# A nanobody on the helical face of Cmr5

The binder in this study covered a largely helical surface of Cmr5, a bacterial protein of type III-B CRISPR systems. The site ran from the N-terminal helix, across a later helix and the short loop that follows it, to a further helical stretch, and it mixed charged side chains with nonpolar ones.

Target sequence: MQTKSQKYAALIYRQVVGDQVARMNEKSRVKYGSWALRLPYLVRRAGLQQALAYVHARSTKERSEGEEAGLILLDHLAHVLGFSNREALLQQVRTADLRTYMRLTREALAALEWYRRFAQSVLKVDHTVAMDAGSDIR

Starting nanobody: DVQLVESGGGVVQPGGSLRLSCVASGYDLSFVNAGWYRQAPGKEREKVAHIPRINIISYADSAKGRFTISRDESKNTVYLQMNSLRPEDTAAYYCRAGEGFGGPEYWGQGTLVTVSS

A model of the two together, with the target as the first chain:
């Protein structure tokens, strides 16, 4: 029997080494890793709804290479939390009552810590590499 | 070997109730996505209820207010309580469980529900 954290780690590792990420060029992979490093911070500072909406808006507004990486990360997070896609997750976050919203936030942060760790350990994206992509990683 | 086995189906009059059970063997249901689907003759299979690993439950519009999905980790079982049954609820009901993206998904063989007078 595995702990919840071990189960999150296994699910997220499969995504990070999976085909969607493996087929990214370097610029896209750095952008994915940069969002993974930054998103738990954004959630803690601005709340779940604003953090996810920010990633979504930034990833759909610019037509530069690699901007779709944020959308892929949102889909990965949605799948790990048990939603069909990022649209379903975003809708749930917009409409949830307080109790559900707080649970979503706790679960999202638990998952996001594994995305952050694997961005560093597997994708080899750190603060220095992320700055070259124009990210404000703090 | 992973096996999902549904039970609790049968024939019931309109307005009646049934409780479906989905018992897993070889697979732990405590932290997985699970759901109930149904397929009436000549129709496509449709999702009825979903309970993701974080237990934020959702229902199809046709089931909302009448059906309740739940998970009992101690019995490794997912339930569908169906109340106020109607003839249009007549279908084969299937349990589905899995880890989601990148992992295997499992289906039960189905249990038949018939709502008629």
């Amino acid at each position: 029997m595995q702990t919840k954290s071990q189960k999150y780690a296994a699910l997220i590792y499969r995504q990070v080494v999976g085909d969607q990420v493996a087929r990214m060029n370097e610029k896209s992979r750095v952008k994915y890793g940069s969002w993974a490093l930054r998103l738990p911070y954004l959630v803690r500072r601005a709340g779940l709804q604003q953090a996810l909406a920010y990633v979504h808006a930034r990833s759909t507004k610019e037509r530069s290479e690699g901007e779709e990486a944020g959308l892929i990360l949102l889909d990965h997070l949605a799948h790990v939390l048990g939603f069909s896609n990022r649209e379903a997750l975003l809708q749930q976050v917009r409409t949830a009552d307080l109790r559900t919203y707080m649970r979503l936030t706790r679960e999202a942060l638990a998952a996001l810590e594994w995305y952050r760790r694997f961005a560093q350990s597997v994708l080899k994206v750190d603060h220095t590499v992320a700055m070259d992509a124009g990210s404000d990683i703090r | 070997d992973v096996q999902l086995v549904e039970s609790g189906g049968g024939v019931v009059q309109p307005g009646g109730s049934l409780r479906l059970s989905c018992v897993a063997s070889g697979y732990d249901l405590s932290f997985v996505n699970a759901g109930w689907y149904r397929q009436a003759p000549g129709k496509e299979r449709e999702k009825v209820a979903h309970i993701p690993r974080i237990n934020i439950i959702s229902y199809a519009d046709s089931a909302k207010g009448r059906f309740t999905i739940s998970r009992d980790e101690s019995k490794n079982t997912v339930y569908l309580q169906m109340n106020s049954l109607r003839p249009e609820d007549t279908a084969a009901y299937y349990c589905r469980a899995g880890e989601g993206f990148g992992g295997p998904e499992y289906w039960g063989q189905g249990t038949l529900v018939t709502v008629s007078s």

Residues are numbered sequentially along each chain, not by an antibody convention. All structures and effects were computed, and none was confirmed by experiment.

At the start, the nanobody's CDR1 met the N-terminal helix through Asp28 and Phe31. CDR2 lay over the target's loop around Gly82 and the helices beyond it, while CDR3 reached the target's Arg14, Gln15 and His79. Each mutant was made from the current lead, initially the starting nanobody, and compared with it.

## 1. I54N

I54N, in CDR2, was predicted to destabilize the complex and was dropped. Ile54 had rested against the target's Leu81, Phe83 and Glu107, with a backbone hydrogen bond to Arg103. The mutant could not be placed reliably, so its contacts are unknown, but a polar amide probably suits this partly nonpolar patch poorly.

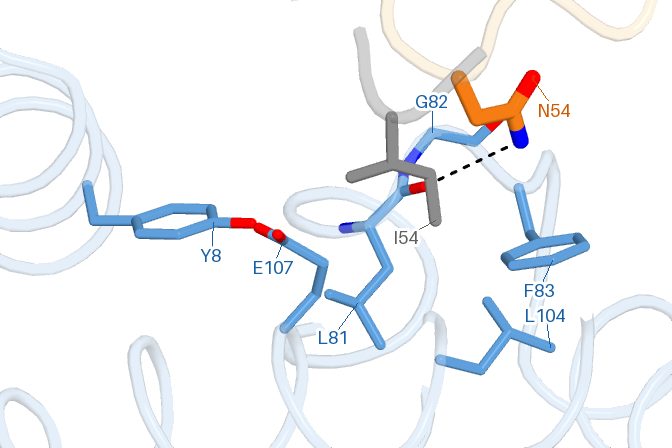
I54N near the target's Leu81, Phe83 and Glu107, with the old side chain gray, the new one orange and target residues blue. In every panel, a dashed line is a polar contact in that particular model; the description keeps to bonds found in a majority of the models.

## 2. G102P

With G102P, in CDR3, predicted affinity rose. Gly102 had only grazed the target's Arg14, whereas proline lay against Arg14 and Gln15. The neighbouring Phe101 gained a backbone hydrogen bond to the target's Gln15 and contact with Gln20, although Arg53 and Glu99 lost their packing with the target's Leu11. Proline plausibly added surface while stiffening the loop. This mutant became the current lead.

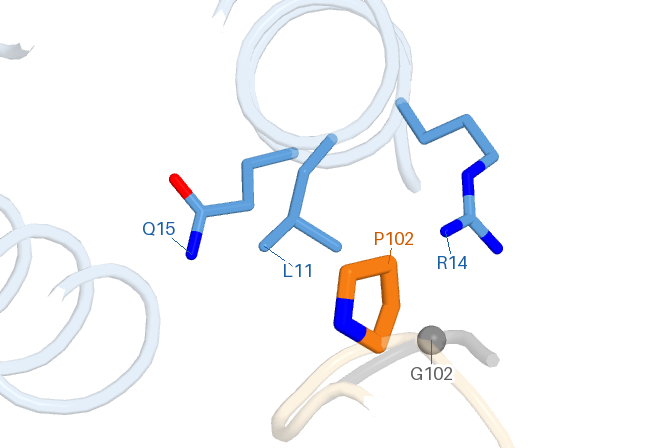
G102P beside the target's Leu11, Arg14 and Gln15.

## 3. P52Q/I54W

Computed binding went down sharply with P52Q/I54W, which was discarded. In CDR2, Pro52 had touched the target's Gly82, and Ile54 its Leu81, Phe83 and Glu107. No dependable arrangement emerged for the mutant. The larger side chains may have crowded the target's loop, but their effects could not be separated.

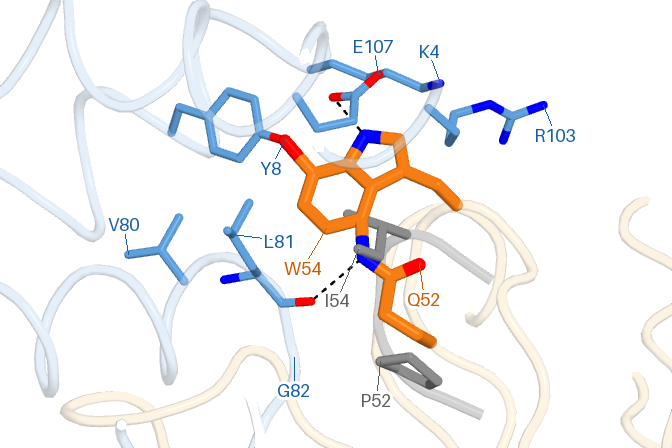
P52Q/I54W near the target's Leu81, Gly82 and Glu107.

## 4. R53K/I56V/G103E

R53K/I56V/G103E was predicted to be damaging, and the lead stood. In CDR2, Arg53 had hydrogen-bonded to the backbone of the target's Val80, which lysine merely brushed. Val56 kept contact with the target's Thr100 and Leu104, exchanging Arg103 for Gln92. In CDR3, the new Glu103 formed a salt bridge with the target's Arg14. That gain evidently did not offset the other changes, of which the lost hydrogen bond was a plausible cost.

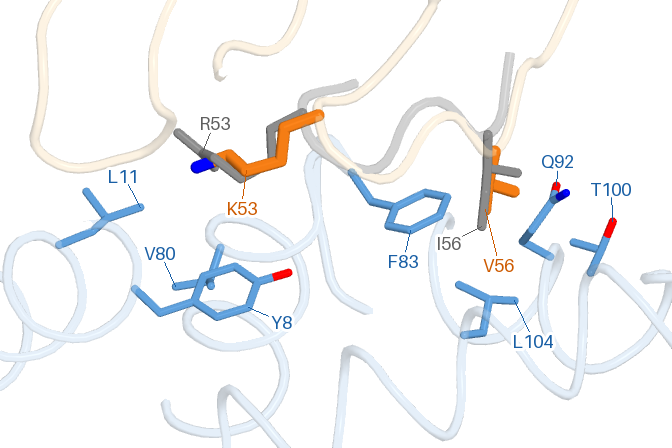
R53K and I56V with the target's Val80, Gln92, Thr100 and Leu104.

## 5. R53W/F101L

Predicted affinity fell with R53W/F101L, so neither mutation was kept. Trp53 preserved the bond to the target's Val80 backbone and spread over Lys4, Lys7 and Tyr8, where the binder's Phe31 lost its packing. Leu101 only skimmed the target's His79, giving up phenylalanine's contacts with Gln15, Gln20 and His76. Either the displacement of Phe31 or the loss of the CDR3 ring could have been responsible.

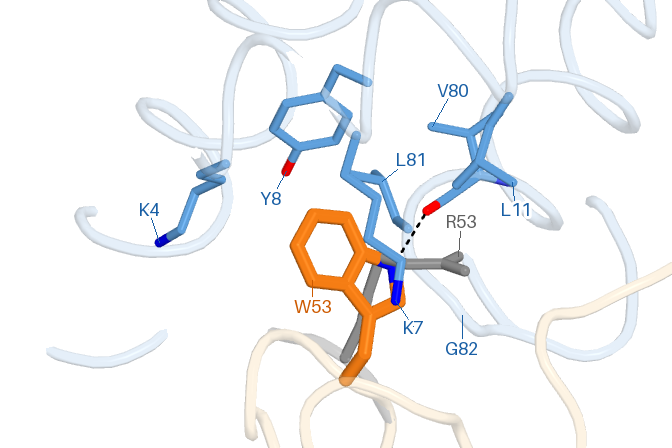
R53W beside the target's Lys4, Lys7, Tyr8 and Val80.

## 6. V32A/P52N

V32A/P52N was predicted to stabilize the complex and became the current lead. Position 32, in CDR1, had no persistent target contact before or after. Asn52 kept proline's contact with the target's Gly82 and added hydrogen bonds to the backbone of Leu81 and Gly82, while the binder's His50 lost its bond to Gly82. Phe31 also reached the target's Leu11, and Ile56 its Phe83 and Gln92. An amide suits exposed backbone, but an indirect contribution from Ala32 could not be excluded.

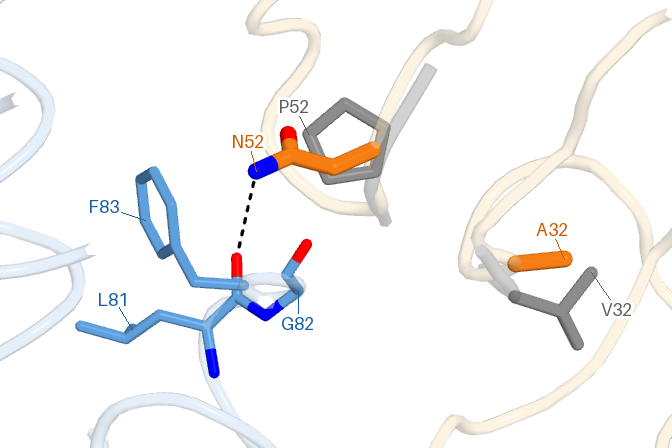
V32A/P52N with the target's Leu81, Gly82 and Phe83.

## 7. F31I

F31I, in CDR1, lowered computed binding and was rejected. The phenyl ring had covered the target's Lys4, Lys7, Tyr8 and Leu11, while isoleucine touched only Gln2 and Lys7. The salt bridge from the binder's Asp28 to Lys7 also disappeared, although Glu99 formed one instead. A broad ring seems to fit this helix face better than a branched aliphatic group.

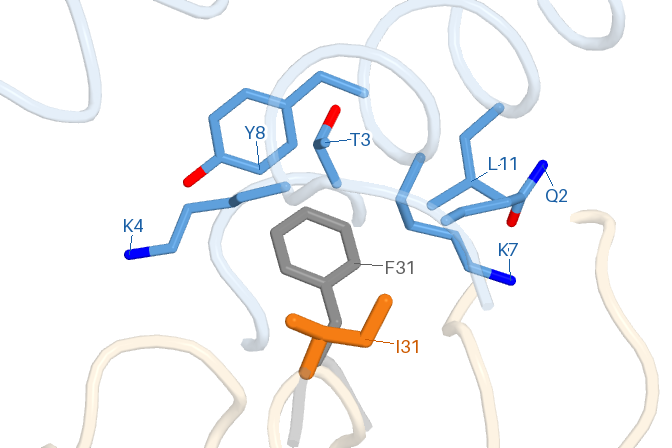
F31I against the target's Gln2, Lys4, Lys7, Tyr8 and Leu11.

## 8. N33A/E99V

N33A/E99V was predicted to be severely damaging and was not kept. Asn33 in CDR1 had touched the target's Gly82, and Glu99 in CDR3 had lain against Leu11 while pairing with Arg14. Neither replacement made lasting contact. Losing the salt bridge was a likely cost, though the share due to Ala33 was unresolved.

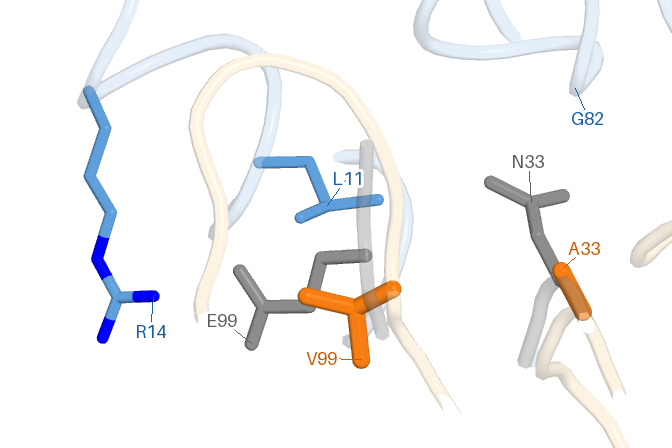
N33A/E99V with the target's Leu11, Arg14 and Gly82.

## 9. F31E/E99W

Computed binding went down for F31E/E99W, leaving the lead in place. Glu31 formed a salt bridge with the target's Lys4 but sat near the like-charged Glu107. Trp99 took over the patch of Lys4, Lys7, Tyr8 and Leu11 that Phe31 had covered, at the price of the bridge to Arg14. The binder's Asp28 also lost its bridge to Lys7. Covering the patch from another position apparently did not compensate for the poorer arrangement of charges.

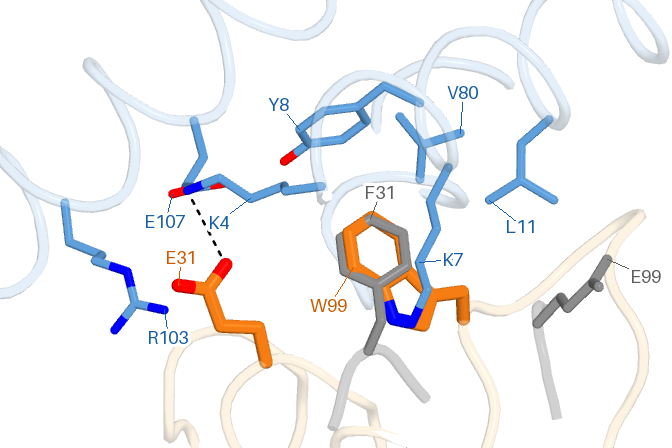
F31E/E99W among the target's Lys4, Lys7, Tyr8, Leu11 and Glu107.

## 10. N52D

Predicted affinity fell steeply with N52D, which was discarded. Asn52 had hydrogen-bonded to the backbone of the target's Leu81 and Gly82, and the mutant's position on the target was uncertain. Aspartate has nearly the same shape as asparagine, so the likely cause was a negative charge placed near backbone carbonyl oxygens.

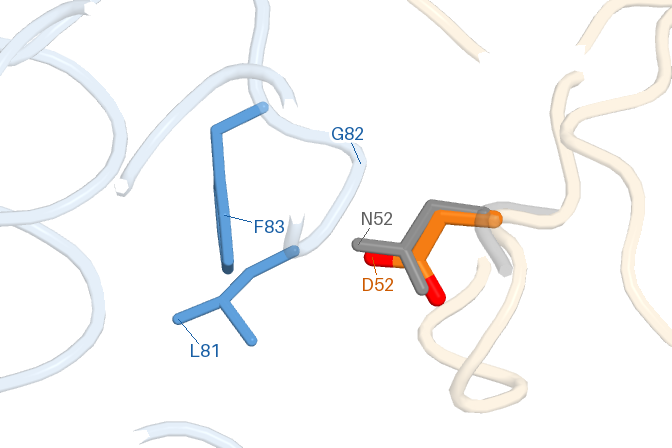
N52D near the target's Leu81, Gly82 and Phe83.

## 11. R53F

R53F was predicted to destabilize the complex greatly, and arginine was retained. Arg53 had hydrogen-bonded to the backbone of the target's His79 and Val80. Phenylalanine, which has no side-chain donor, instead touched the target's Lys4, Lys7, Tyr8 and Val80 to Gly82. The binder's Phe31 lost its packing with Lys4 and Lys7, and Asp28 its salt bridge. As with tryptophan, a ring here seemed to compete with CDR1.

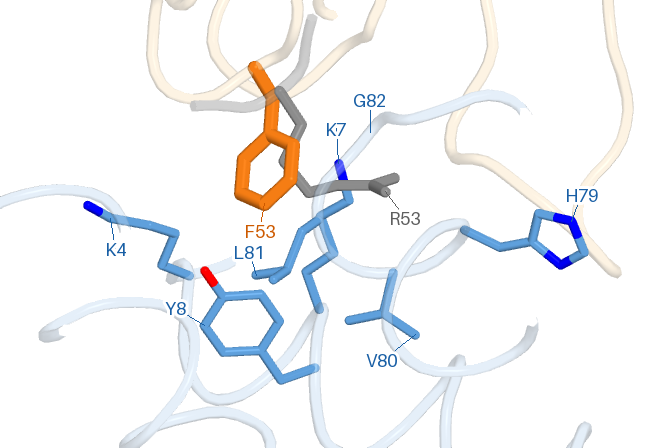
R53F with the target's Lys4, Lys7, Tyr8, His79 and Val80.

## 12. N52P/E99D/E105D

N52P/E99D/E105D was predicted to be tolerated, with essentially no change, and the lead stayed. Pro52 still touched the target's Gly82 but lacked asparagine's hydrogen bonds, and the binder's His50 regained its bond to that glycine. Asp99 kept the Leu11 contact and Arg14 salt bridge on the target, while position 105 in CDR3 remained uninvolved. The shorter acid thus appeared adequate, and the Asn52 bonds replaceable.

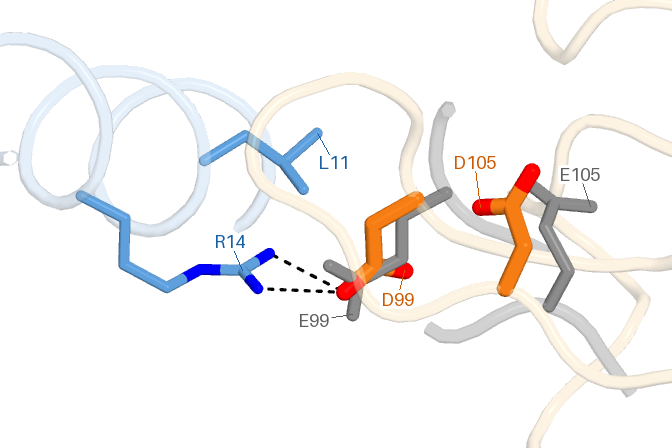
E99D and E105D, with the target's Leu11 and Arg14.

## 13. R53V

With R53V, computed binding went down markedly, and the mutation was dropped. Valine touched only the target's Leu81, with none of arginine's bonds to His79 and Val80. The binder's Phe31 also lost contact with the target's Tyr8 and Leu11. A small nonpolar group served no better than a ring, suggesting that arginine supplied reach and hydrogen bonding.

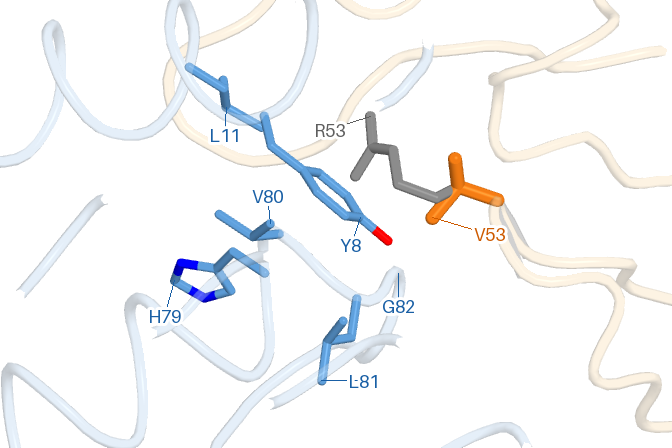
R53V near the target's His79, Val80 and Leu81.

## 14. N33T/N52S/I54V

N33T/N52S/I54V caused a large fall in predicted affinity and was set aside. Asn33 and Asn52 had met the target's Gly82, and Ile54 its Leu104 and Glu107. The mutant gave no trustworthy binding geometry. Shortening these side chains together may have loosened the fit, but no single mutation could be blamed.

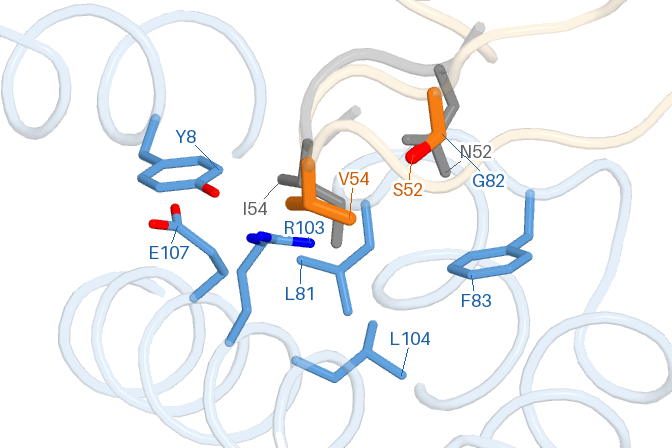
N52S and I54V near the target's Gly82, Leu104 and Glu107.

## 15. N52T/E99D/F101Y

N52T/E99D/F101Y was predicted to be advantageous and became the current lead. Phe101 had by now been touching only the target's His79. Tyr101 lay against Gln20, His76 and His79, hydrogen-bonded to Asp19, and restored the backbone bond to Gln15. Thr52 kept contact with the target's Gly82 without asparagine's bonds, and Asp99 maintained the bridge to Arg14. A hydroxyl able to pair with a carboxylate is an attractive explanation, but F101Y was never tested alone.

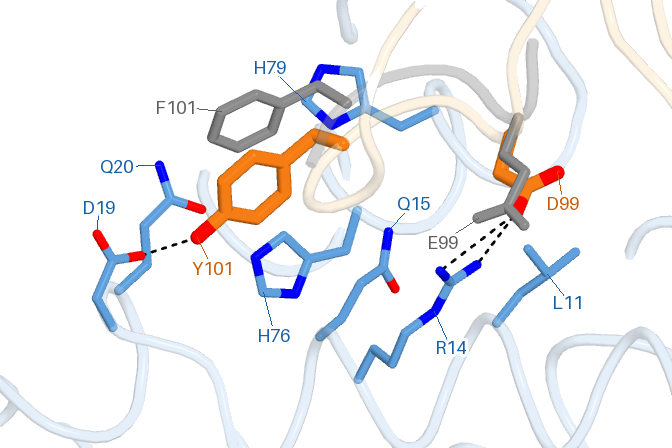
F101Y and E99D with the target's Arg14, Gln15, Asp19, Gln20, His76 and His79.

## 16. R53M

R53M was predicted to be strongly destabilizing and was rejected. Arg53 had rested on the target's Leu11 and hydrogen-bonded to the Val80 backbone, while methionine simply touched Val80. The binder's Asp99 switched its salt bridge from Arg14 to Lys7, and Asp28 lost its own. A long, flexible side chain apparently could not stand in for the guanidinium group.

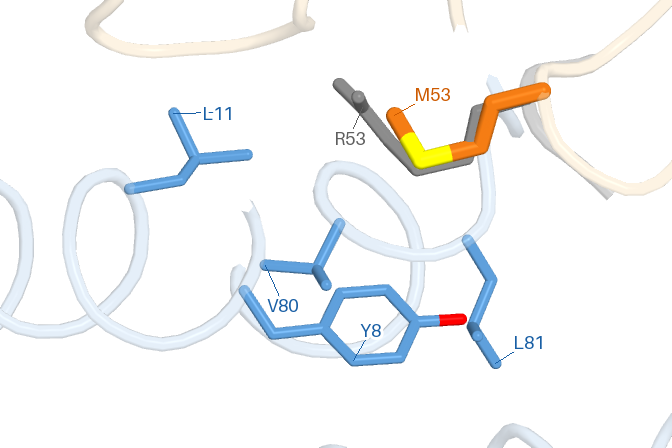
R53M beside the target's Tyr8, Leu11, Val80 and Leu81.

## What Cmr5 wants from a binder

The best design was mutant 15, carrying V32A/P52T/E99D/F101Y/G102P relative to the start. Its predicted affinity was far higher than that of the starting nanobody, and its interface was modelled with confidence.

Final nanobody: DVQLVESGGGVVQPGGSLRLSCVASGYDLSFANAGWYRQAPGKEREKVAHITRINIISYADSAKGRFTISRDESKNTVYLQMNSLRPEDTAAYYCRAGDGYPGPEYWGQGTLVTVSS

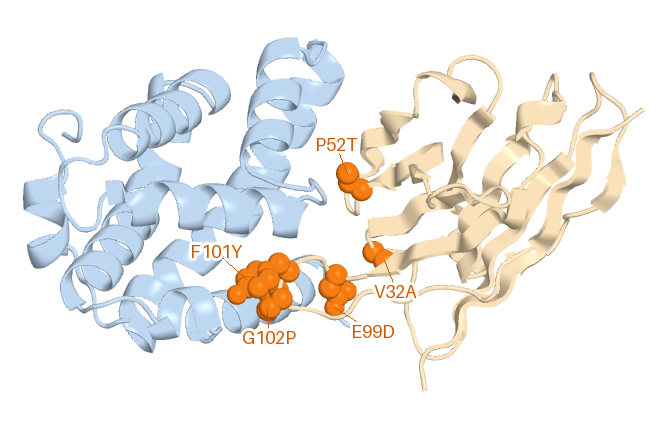
The final complex, with the target pale blue, the binder pale orange and side chains that differ from the start as orange spheres.

In CDR1, the predictions favored an aromatic ring at 31 against the target's Lys4, Lys7 and Tyr8, with Asp28 paired to Lys7. In CDR2, they favored Arg53 bonded to the target's Val80 backbone, and a compact, uncharged residue at 52 (threonine, asparagine or proline) beside Gly82, which Asn33 also touched. Isoleucines at 54 and 56 covered the region of the target's Leu81, Phe83 and Leu104. In CDR3, the preferred combination was an acid at 99 for the target's Arg14, tyrosine at 101 reaching Asp19, and proline at 102 against Arg14 and Gln15.

The predictions argued against replacing Arg53, placing a negative charge at 52, making 54 polar or removing the ring at 31. Mutants lacking the acid at 99 or the ring at 101 also fared worse, though always alongside another mutation. Added contacts did not help when they came at the expense of these interactions.